A protein surface that mixes oily side chains with charged ones sets a binder two jobs: cover the grease, and leave the charges with water or a partner. This site, on an ArsR family regulatory protein from Maritimibacter, is such a surface, with leucines and phenylalanines lying among basic and acidic residues, mostly on helices.

The target: MTAPDNRTLDLFEALGHPLRLRMVEMMAAVDDLACTTLEAELPIAKSTISYHVKILSQAGLIDVRRDGRWFNYRLRRDVLKDQLTDFAASLDQPRAASDARYSPAGAAGKRAG

The starting design, an 86-residue helical minibinder: SLIDIIIEKLRRLRDQLSIDQLEFLARLVPRVFEILIIVMSDDDDDDDDDDDLERLRRRRERLRERFAEFMREFREAIEERRRRDG

Backbone model:
């Protein structure tokens, strides 16, 4: 029950799909990645690429910029570093970083046996 | 480095947390490692040209191997604790 932080959970979902991980790796290799580069390198339909780009954007992992009639994608490395730093700090005081999700009072008080 | 900090802290927590908390971390931490692999290719790179892609791939593979080994140790420690406490 470490993180009540929905941004951490969103990052896990965003990077749990092999295509999205591949797309993020491609974006990490350059400063700005043209949408046509994704379309040329990935053997999938443009609508599928757009779907995964939307998920990455909603998770806050990428900026989507329109340049005329083209889109460019930039990985938000600062967001990733901030999330990792926050996670590392939460490990110092895991009780403070949690957690409406655990039930400490309910679990402790219910033993009859 | 951030990698070393996280790994050291996780090892310290292994003795402090309940089994349920450790099992939650065991589900969470692999995704944290995926993010670390991405961020470290930015930090440790000199941003050279075409050879960078192959160096990045090799560095990522080494990190994946290191993280997989850590996760195996981490899960084994949880299992052993479970047998003692169960």
């Amino acid at each position: 029950m470490t993180a009540p932080d929905n941004r951490t959970l969103d990052l896990f979902e965003a990077l749990g799909h092999p295509l999205r991980l591949r797309m993020v790796e491609m974006m990490a290799a350059v400063d700005d990645l043209a949408c046509t580069t994704l379309e040329a390198e990935l053997p999938i339909a443009k609508s599928t690429i757009s779907y995964h780009v939307k998920i990455l954007s909603q998770a806050g992992l990428i900026d989507v910029r329109r340049d005329g009639r083209w889109f460019n994608y930039r990985l938000r490395r600062d967001v990733l570093k901030d999330q990792l730093t926050d996670f590392a700090a939460s490990l110092d005081q895991p009780r403070a970083a949690s957690d409406a999700r655990y039930s400490p009072a309910g679990a402790a008080g219910k033993r009859a046996g | 480095s951030l990698i070393d900090i996280i790994i050291e802290k996780l090892r310290r927590l292994r003795d402090q947390l309940s089994i349920d908390q450790l099992e939650f971390l065991a589900r969470l931490v692999p995704r944290v490692f995926e993010i670390l692999i991405i961020v470290m290719s930015d930090d440790d790179d000199d941003d050279d040209d075409d050879d960078d892609l192959e160096r990045l791939r090799r560095r990522r593979e080494r990190l994946r191997e290191r993280f997989a080994e850590f996760m195996r140790e981490f899960r084994e420690a949880i299992e052993e604790r479970r047998r003692r406490d169960g």

Every structure here is predicted, and every verdict on binding is computed from those structures rather than measured. Each mutant is made from the parent, the best binder so far, and its changes carry forward only if it becomes the new parent.

## Mutant 1: Q21E, L28N

Q: Binder Q21 has no steady contact, while L28 rests on target F12 and F87. Should Q21E with L28N bind worse than the parent?

A: Yes, it is predicted to, and both changes are dropped. The mutant finds no reliable pose. Losing oily contact may hurt this particular parent, but neither change can be singled out.

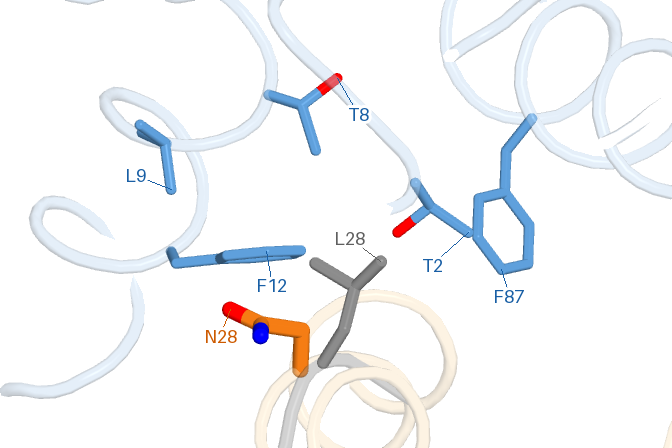
L28N, laid onto the parent's pose near target F12 and F87, with the old side chain gray, the new one orange and target residues blue. Only one of the repeated predictions is pictured each time, with dashes for its possible hydrogen bonds; the text goes by what most predictions agree on, which may be fewer bonds.

## Mutant 2: R31I, V39L, D42S

Q: Binder R31 touches target F12, V39 meets target L80, K81 and L84, and D42 forms a salt bridge with target R77. Do R31I, V39L and D42S compromise binding?

A: No, they strengthen predicted binding, and this becomes the parent. I31 covers target F12, L15 and G16, L39 meets L80 and K81, and S42 grazes R77. Better hydrophobic packing plausibly outweighs the lost salt bridge.

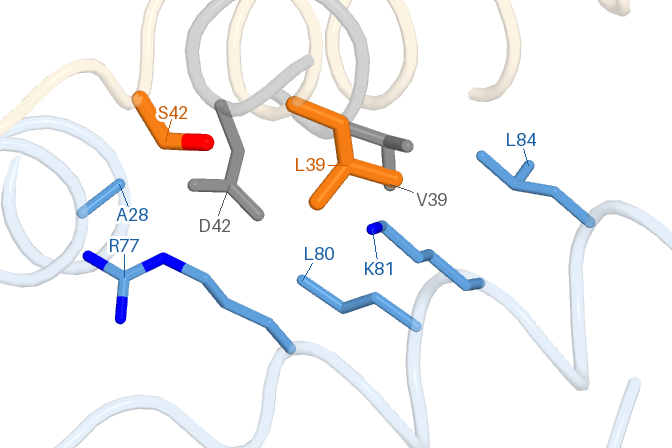
V39L and D42S with target R77, L80, K81 and L84.

## Mutant 3: E8L

Q: Binder E8, on helix 1, has no steady target contact. Which way does E8L shift affinity?

A: Neither way: predicted affinity is about unchanged, and the parent stays. Leucine finds no partner either. Binder S42 gains a hydrogen bond to target R77, without evident benefit.

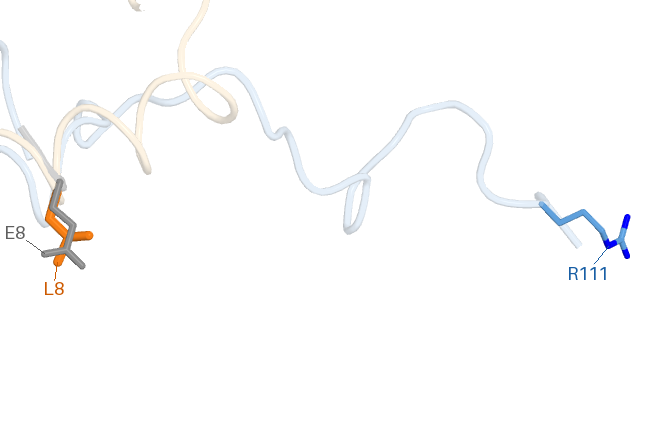
E8L with target R111.

## Mutant 4: L28V, I38T

Q: On binder helix 2, L28 touches target F12, and I38 lies against target V24 and E25. Might L28V with I38T bind more poorly?

A: Yes, poorer binding is expected, so the parent stays. V28 keeps F12, but the pose shifts, T38 meets target A28 instead, and binder I31 loses F12 and G16. The smaller side chains may seat the helix less well.

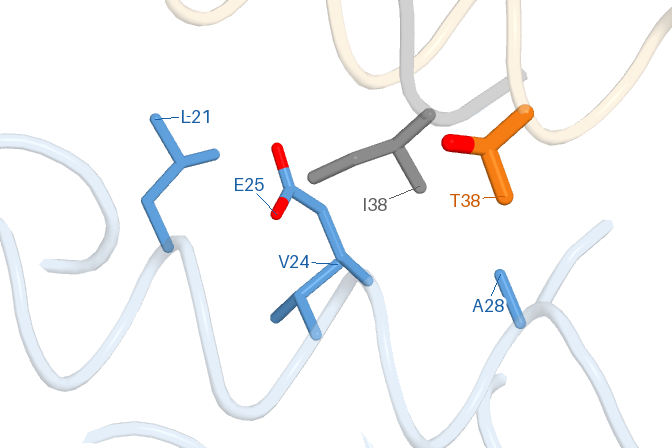
I38T with target L21, V24, E25 and A28.

## Mutant 5: L13F, L28A, I31K

Q: Binder L13 touches target L91, L28 touches target F12, and I31 covers target F12, L15 and G16. Would ordering L13F with L28A and I31K give me a better binder?

A: No, the prediction is a far worse one, and it is discarded. F13 adds target D92 and binder A28 keeps F12, but K31 holds only G16. A charge on this oily patch is a plausible cost, though the other changes may contribute.

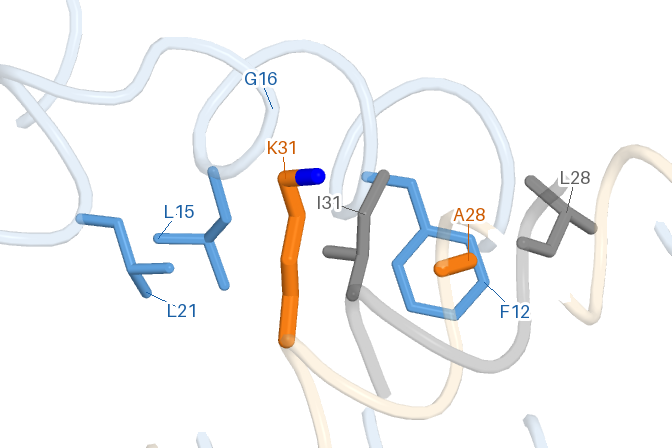
I31K and L28A with target F12, L15 and G16.

## Mutant 6: L36A

Q: Binder L36 leans on target L84. Does L36A bind more tightly or more loosely?

A: Neither; it is modelled to bind about as well, and the parent stays. Alanine only brushes L84, while binder L25 picks up target F87. Bulk at position 36 seems dispensable.

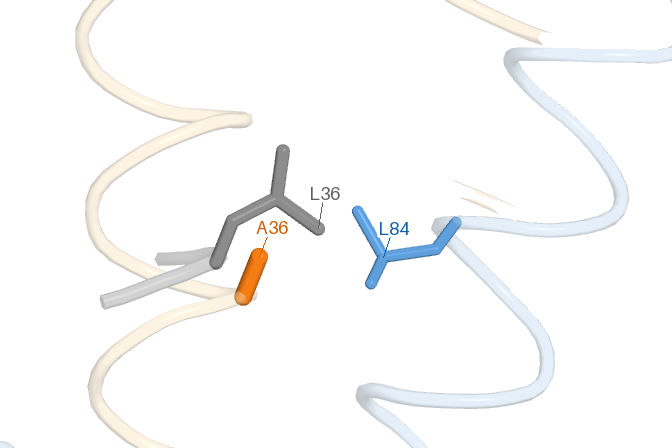
L36A with target L84.

## Mutant 7: Q21E

Q: Binder Q21, early in helix 2, still has no steady partner. Should Q21E alone bind worse than the parent?

A: No, it is predicted to bind better and becomes the parent. E21 just reaches target R95, suggesting charge attraction, and binder S42 gains a hydrogen bond to target R77. A change from a losing pair can evidently help in another setting.

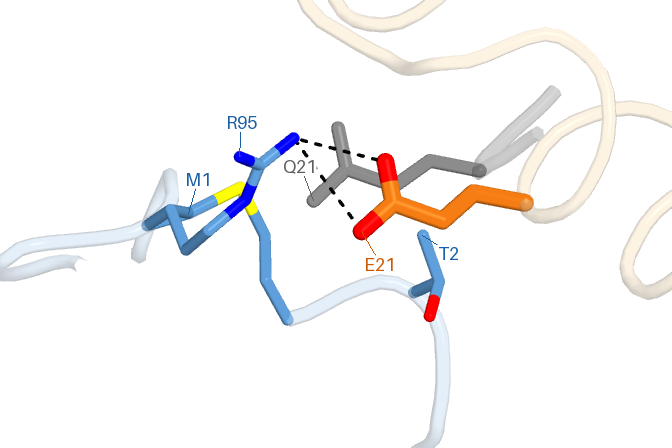
Q21E with target M1, T2 and R95.

## Mutant 8: L10F, I31M

Q: Binder L10 touches target L91, and I31 covers target F12, L15 and G16. Do L10F and I31M compromise binding?

A: Yes, predicted binding suffers badly, and both are dropped. M31 keeps the same partners, while F10 adds target F87 and binder I6 loses it. The ring may crowd its neighbor, or flexible methionine may fit less firmly; the contacts don't settle it.

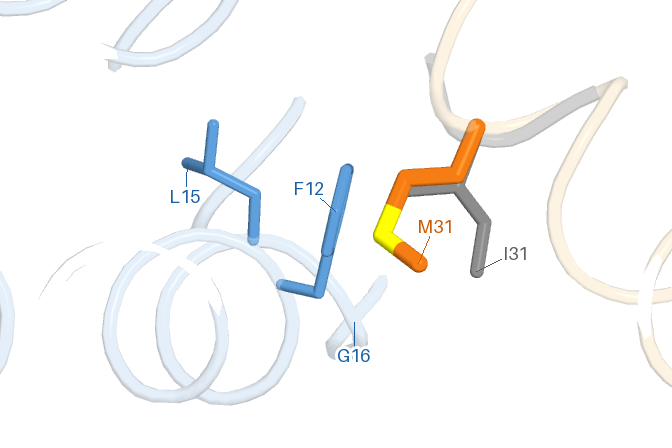
I31M with target F12, L15 and G16, the parent laid onto the new pose.

## Mutant 9: V32I

Q: Binder V32 sits against target F12 and F87. In which direction does V32I move affinity?

A: In neither; computed affinity holds about level, and the parent stays. I32 keeps F87 and trades F12 for target L84, apparently an even exchange of oily contacts.

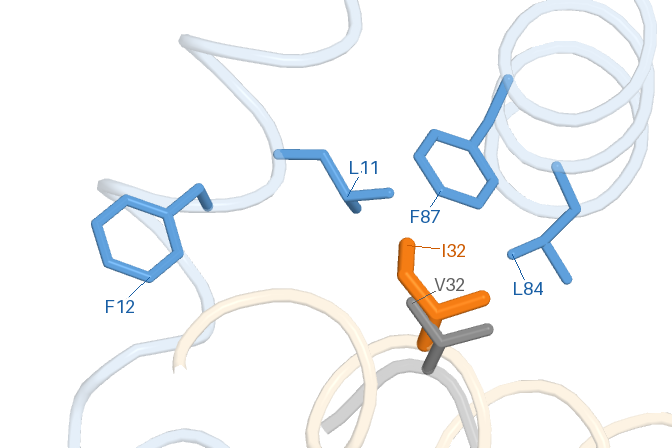
V32I with target F12, L84 and F87.

## Mutant 10: L39V

Q: Binder L39 touches target R77, L80 and K81. Might the reversal L39V bind more poorly?

A: Yes, weaker binding is expected, so leucine stays. Valine meets target L80, K81 and L84 but misses R77, which also loses its hydrogen bond with binder S42. Leucine's longer reach probably matters.

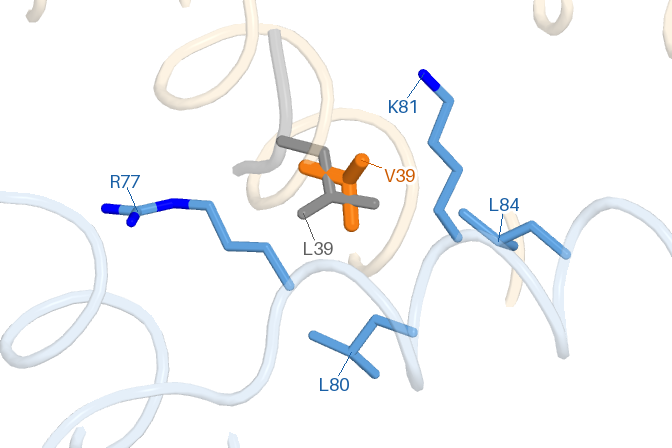
L39V with target R77, L80, K81 and L84.

## Mutant 11: D20E, L28N, S42D

Q: Binder D20 has no steady contact, L28 touches target F12, and S42 hydrogen-bonds to target R77. Would ordering D20E with L28N and S42D get me a better binder?

A: Yes, by prediction, and it becomes the parent. E20 remains free, N28 keeps F12, and D42 only skims R77. Elsewhere, binder E21 gains target M1, and binder F24 gains target P4 and F12. That added packing may explain the gain, but no single change earns the credit.

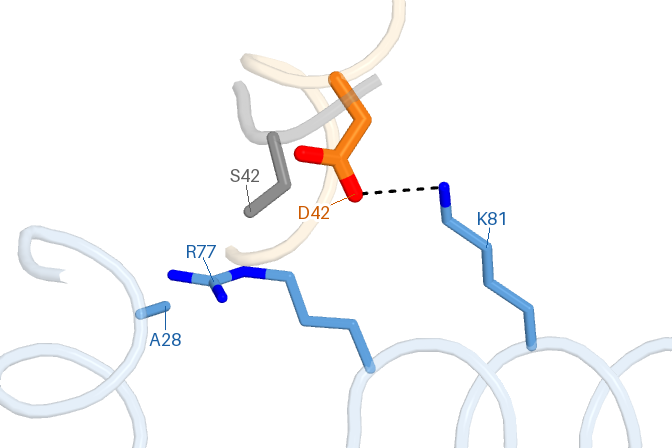
S42D with target A28, R77 and K81.

## Mutant 12: L13Q

Q: Binder L13 rests on target L91. Is binding tighter or looser with L13Q?

A: Neither, in the prediction, so the parent stays. Glutamine hydrogen-bonds to the backbone of L91, which may repay the lost packing.

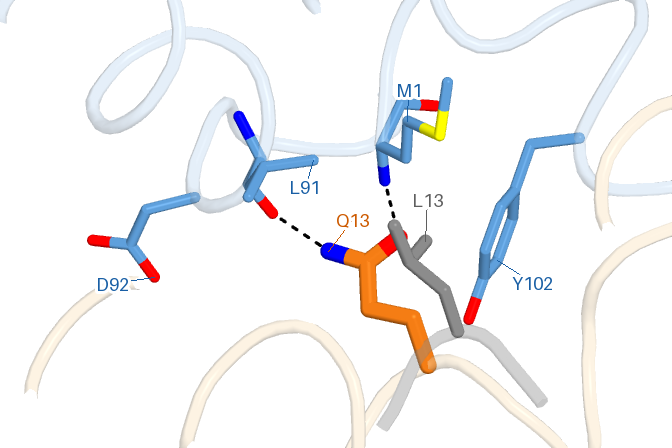
L13Q with target L91 and D92, the parent laid onto the new pose.

## Mutant 13: F24Y, I38N, D42E

Q: Binder F24 nestles against target P4, L9 and F12, I38 meets target V24 and E25, and D42 skims target R77. Should F24Y, I38N and D42E together bind worse?

A: Yes, far worse by prediction, and none is kept. E42 forms a salt bridge with R77, but Y24 retains only F12, and N38 scarcely reaches target E25 and A28. The bridge apparently cannot offset the lost hydrophobic packing.

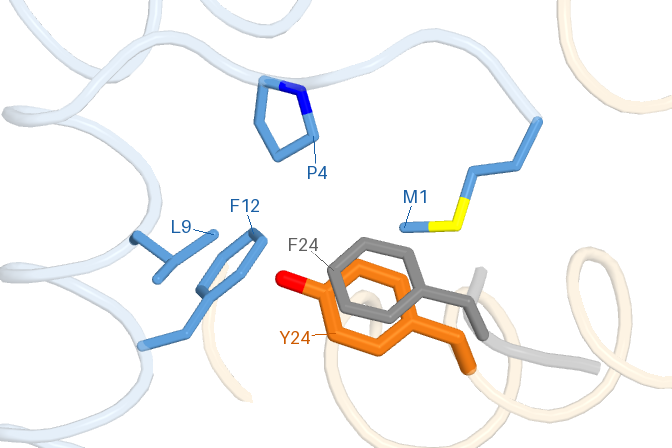
F24Y with target P4, L9 and F12.

## Mutant 14: L2N

Q: Binder L2, at the start of helix 1, touches target L84. Does L2N compromise binding?

A: Yes, modelled binding falls sharply, so leucine stays. Asparagine makes no steady contact, the pose shifts, and binder I6, F24 and I31 lose target A88, F12 and G16, respectively. L2 seems to anchor the wider interface.

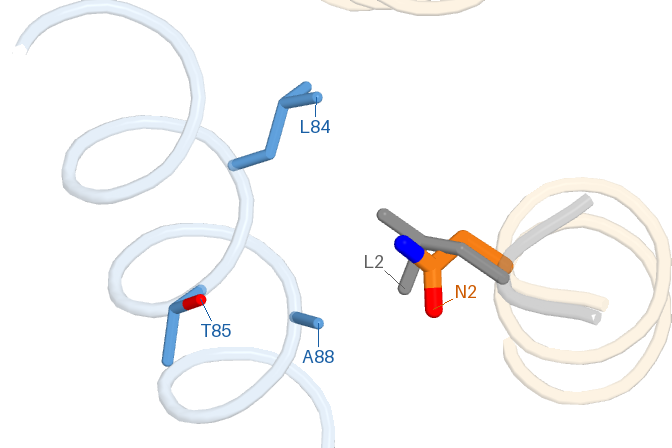
L2N with target L84, T85 and A88.

## Mutant 15: L17G, N28L

Q: Binder L17, in a loop, has no steady partner, and N28 touches target F12. Which way do L17G and N28L push affinity?

A: Neither way; expected affinity is similar, and the parent stays. G17 remains free and L28 keeps F12. Binder E21 loses target M1, and F24 loses target P4 and F12, so the contacts don't explain the tie.

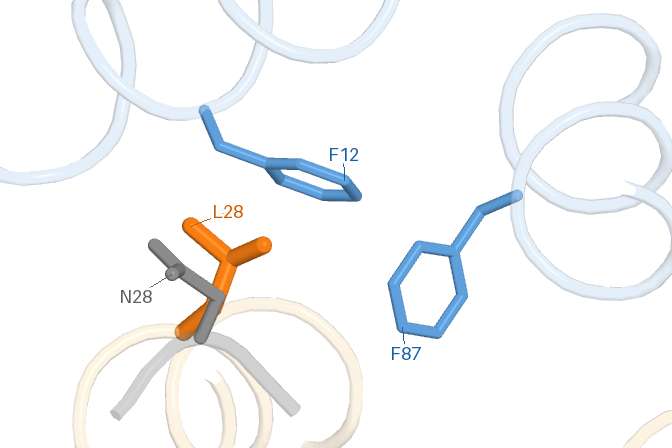
N28L with target F12 and F87.

## Mutant 16: E21A, F24Y, L39V

Q: Binder E21 touches target M1, F24 meets target P4, L9 and F12, and L39 meets target R77 and L80. Might E21A with F24Y and L39V bind more poorly?

A: Yes, poorer binding is expected, and the parent stays. In a shifted pose, A21 meets target Y102, Y24 meets target S98, and V39 meets target L80 and K81. L39V already hurt alone, but losing the charge and displacing the ring may also matter.

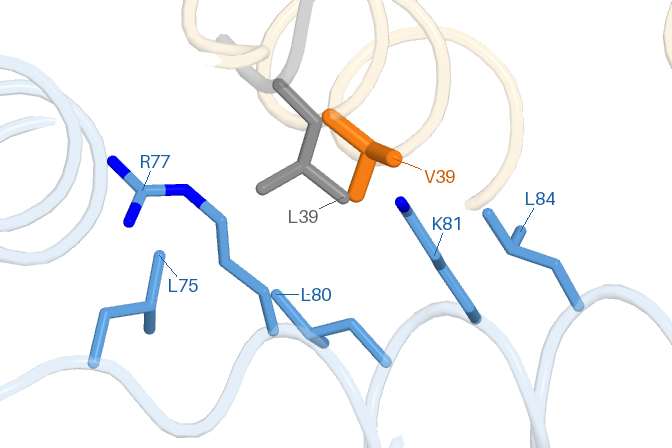
L39V with target R77, L80 and K81.

## Mutant 17: L13N, F67M

Q: Binder L13 rests on target L91, while F67, on helix 3, has no steady target contact. Would ordering L13N with F67M give me a better binder?

A: Yes, a better one is predicted, and it becomes the parent. N13 hydrogen-bonds to the L91 backbone, and M67 stays off the target. Binder L2 gains target A88 and I6 gains L91, so helix 1 may sit more snugly. Glutamine bonded to that backbone without a gain, so the bond alone is an unlikely explanation, and F67M may contribute.

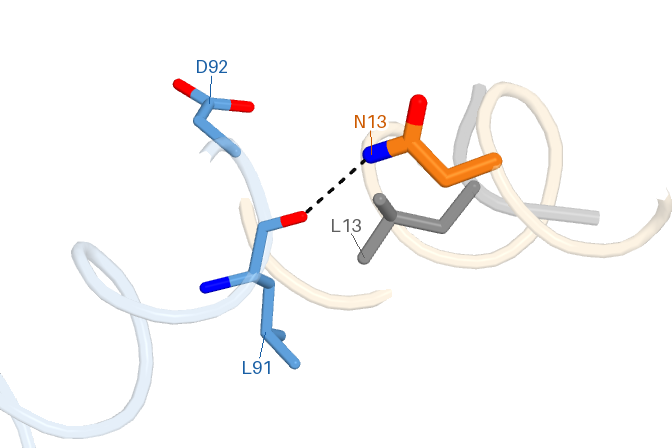
L13N with target L91 and D92.

## Mutant 18: P30K

Q: Binder P30, within helix 2, makes no steady target contact. Does P30K bind more tightly or more loosely?

A: More loosely, by prediction, so proline stays. Lysine finds no partner, and binder I38 loses target V24. Proline often bends helices, and may shape this one to fit.

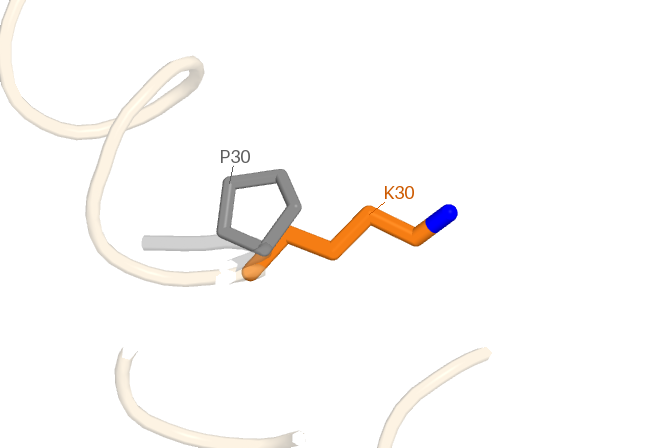
P30K, with no target residue close enough to draw.

## Mutant 19: F24Y, L39E

Q: Binder F24 touches target P4, L9 and F12, and L39 lies against target R77 and L80. Should F24Y with L39E bind worse than the parent?

A: Yes, far worse binding is predicted, and both are dropped. Y24 loses L9, E39 only brushes target L75, R77, L80 and K81, and binder I38 loses target V24. Added polarity probably spoils the packing, despite a salt bridge gained between binder D43 and K81.

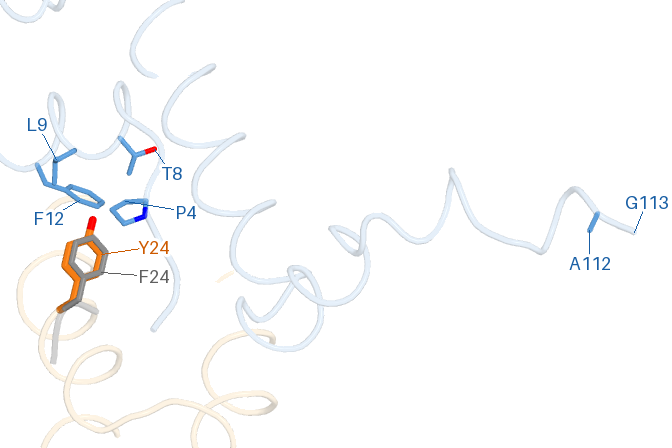
F24Y with target P4, T8, L9 and F12.

## What this target wants

The best design is mutant 17, predicted to bind far better than the start, with a confidently modelled interface. It carries L13N, D20E, Q21E, L28N, R31I, V39L and F67M, with position 42 back to aspartate.

Its sequence: SLIDIIIEKLRRNRDQLSIEELEFLARNVPIVFEILIILMSDDDDDDDDDDDLERLRRRRERLRERMAEFMREFREAIEERRRRDG

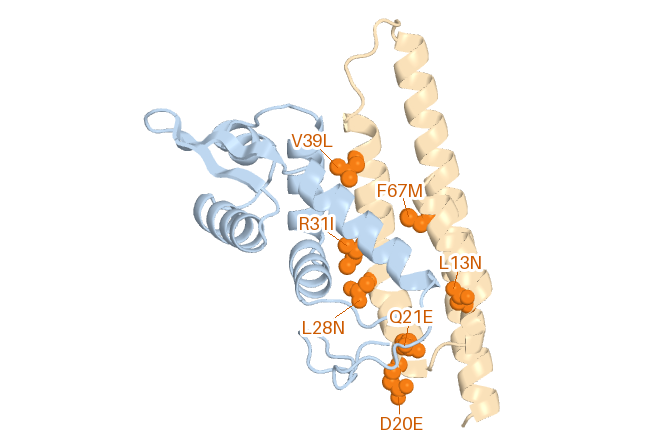
The final complex, target pale blue and binder pale orange, with side chains that differ from the start as orange spheres.

The predictions favor a hydrophobic face built from two binder helices. On helix 1, L2, I6 and L10 cover target L84, A88 and L91. On helix 2, F24 meets target P4, L9 and F12, while I31, V32 and I35 span target F12, L15, G16, L80, L84 and F87. Further along, I38 meets target V24 and E25, and L39 reaches target R77 and L80. Single changes support leucine at binder positions 2 and 39 and proline at 30. The case for F24, I31 and I38 rests on combined changes.

At the rim, the predictions favor glutamate at binder position 21, near target R95, and accept an amide at 13 that bonds to the target backbone. Binder K9 pairs with target D92, though it is never varied. Binder positions 8, 28, 32 and 36 allow some latitude.

They disfavor a polar residue at binder position 2 and a shorter one at 39. Also best avoided, though seen only in combinations, are polar side chains at 31, 38 or 39, tyrosine at 24, and L10F with I31M. In these models, a new salt bridge does not make up for lost hydrophobic packing.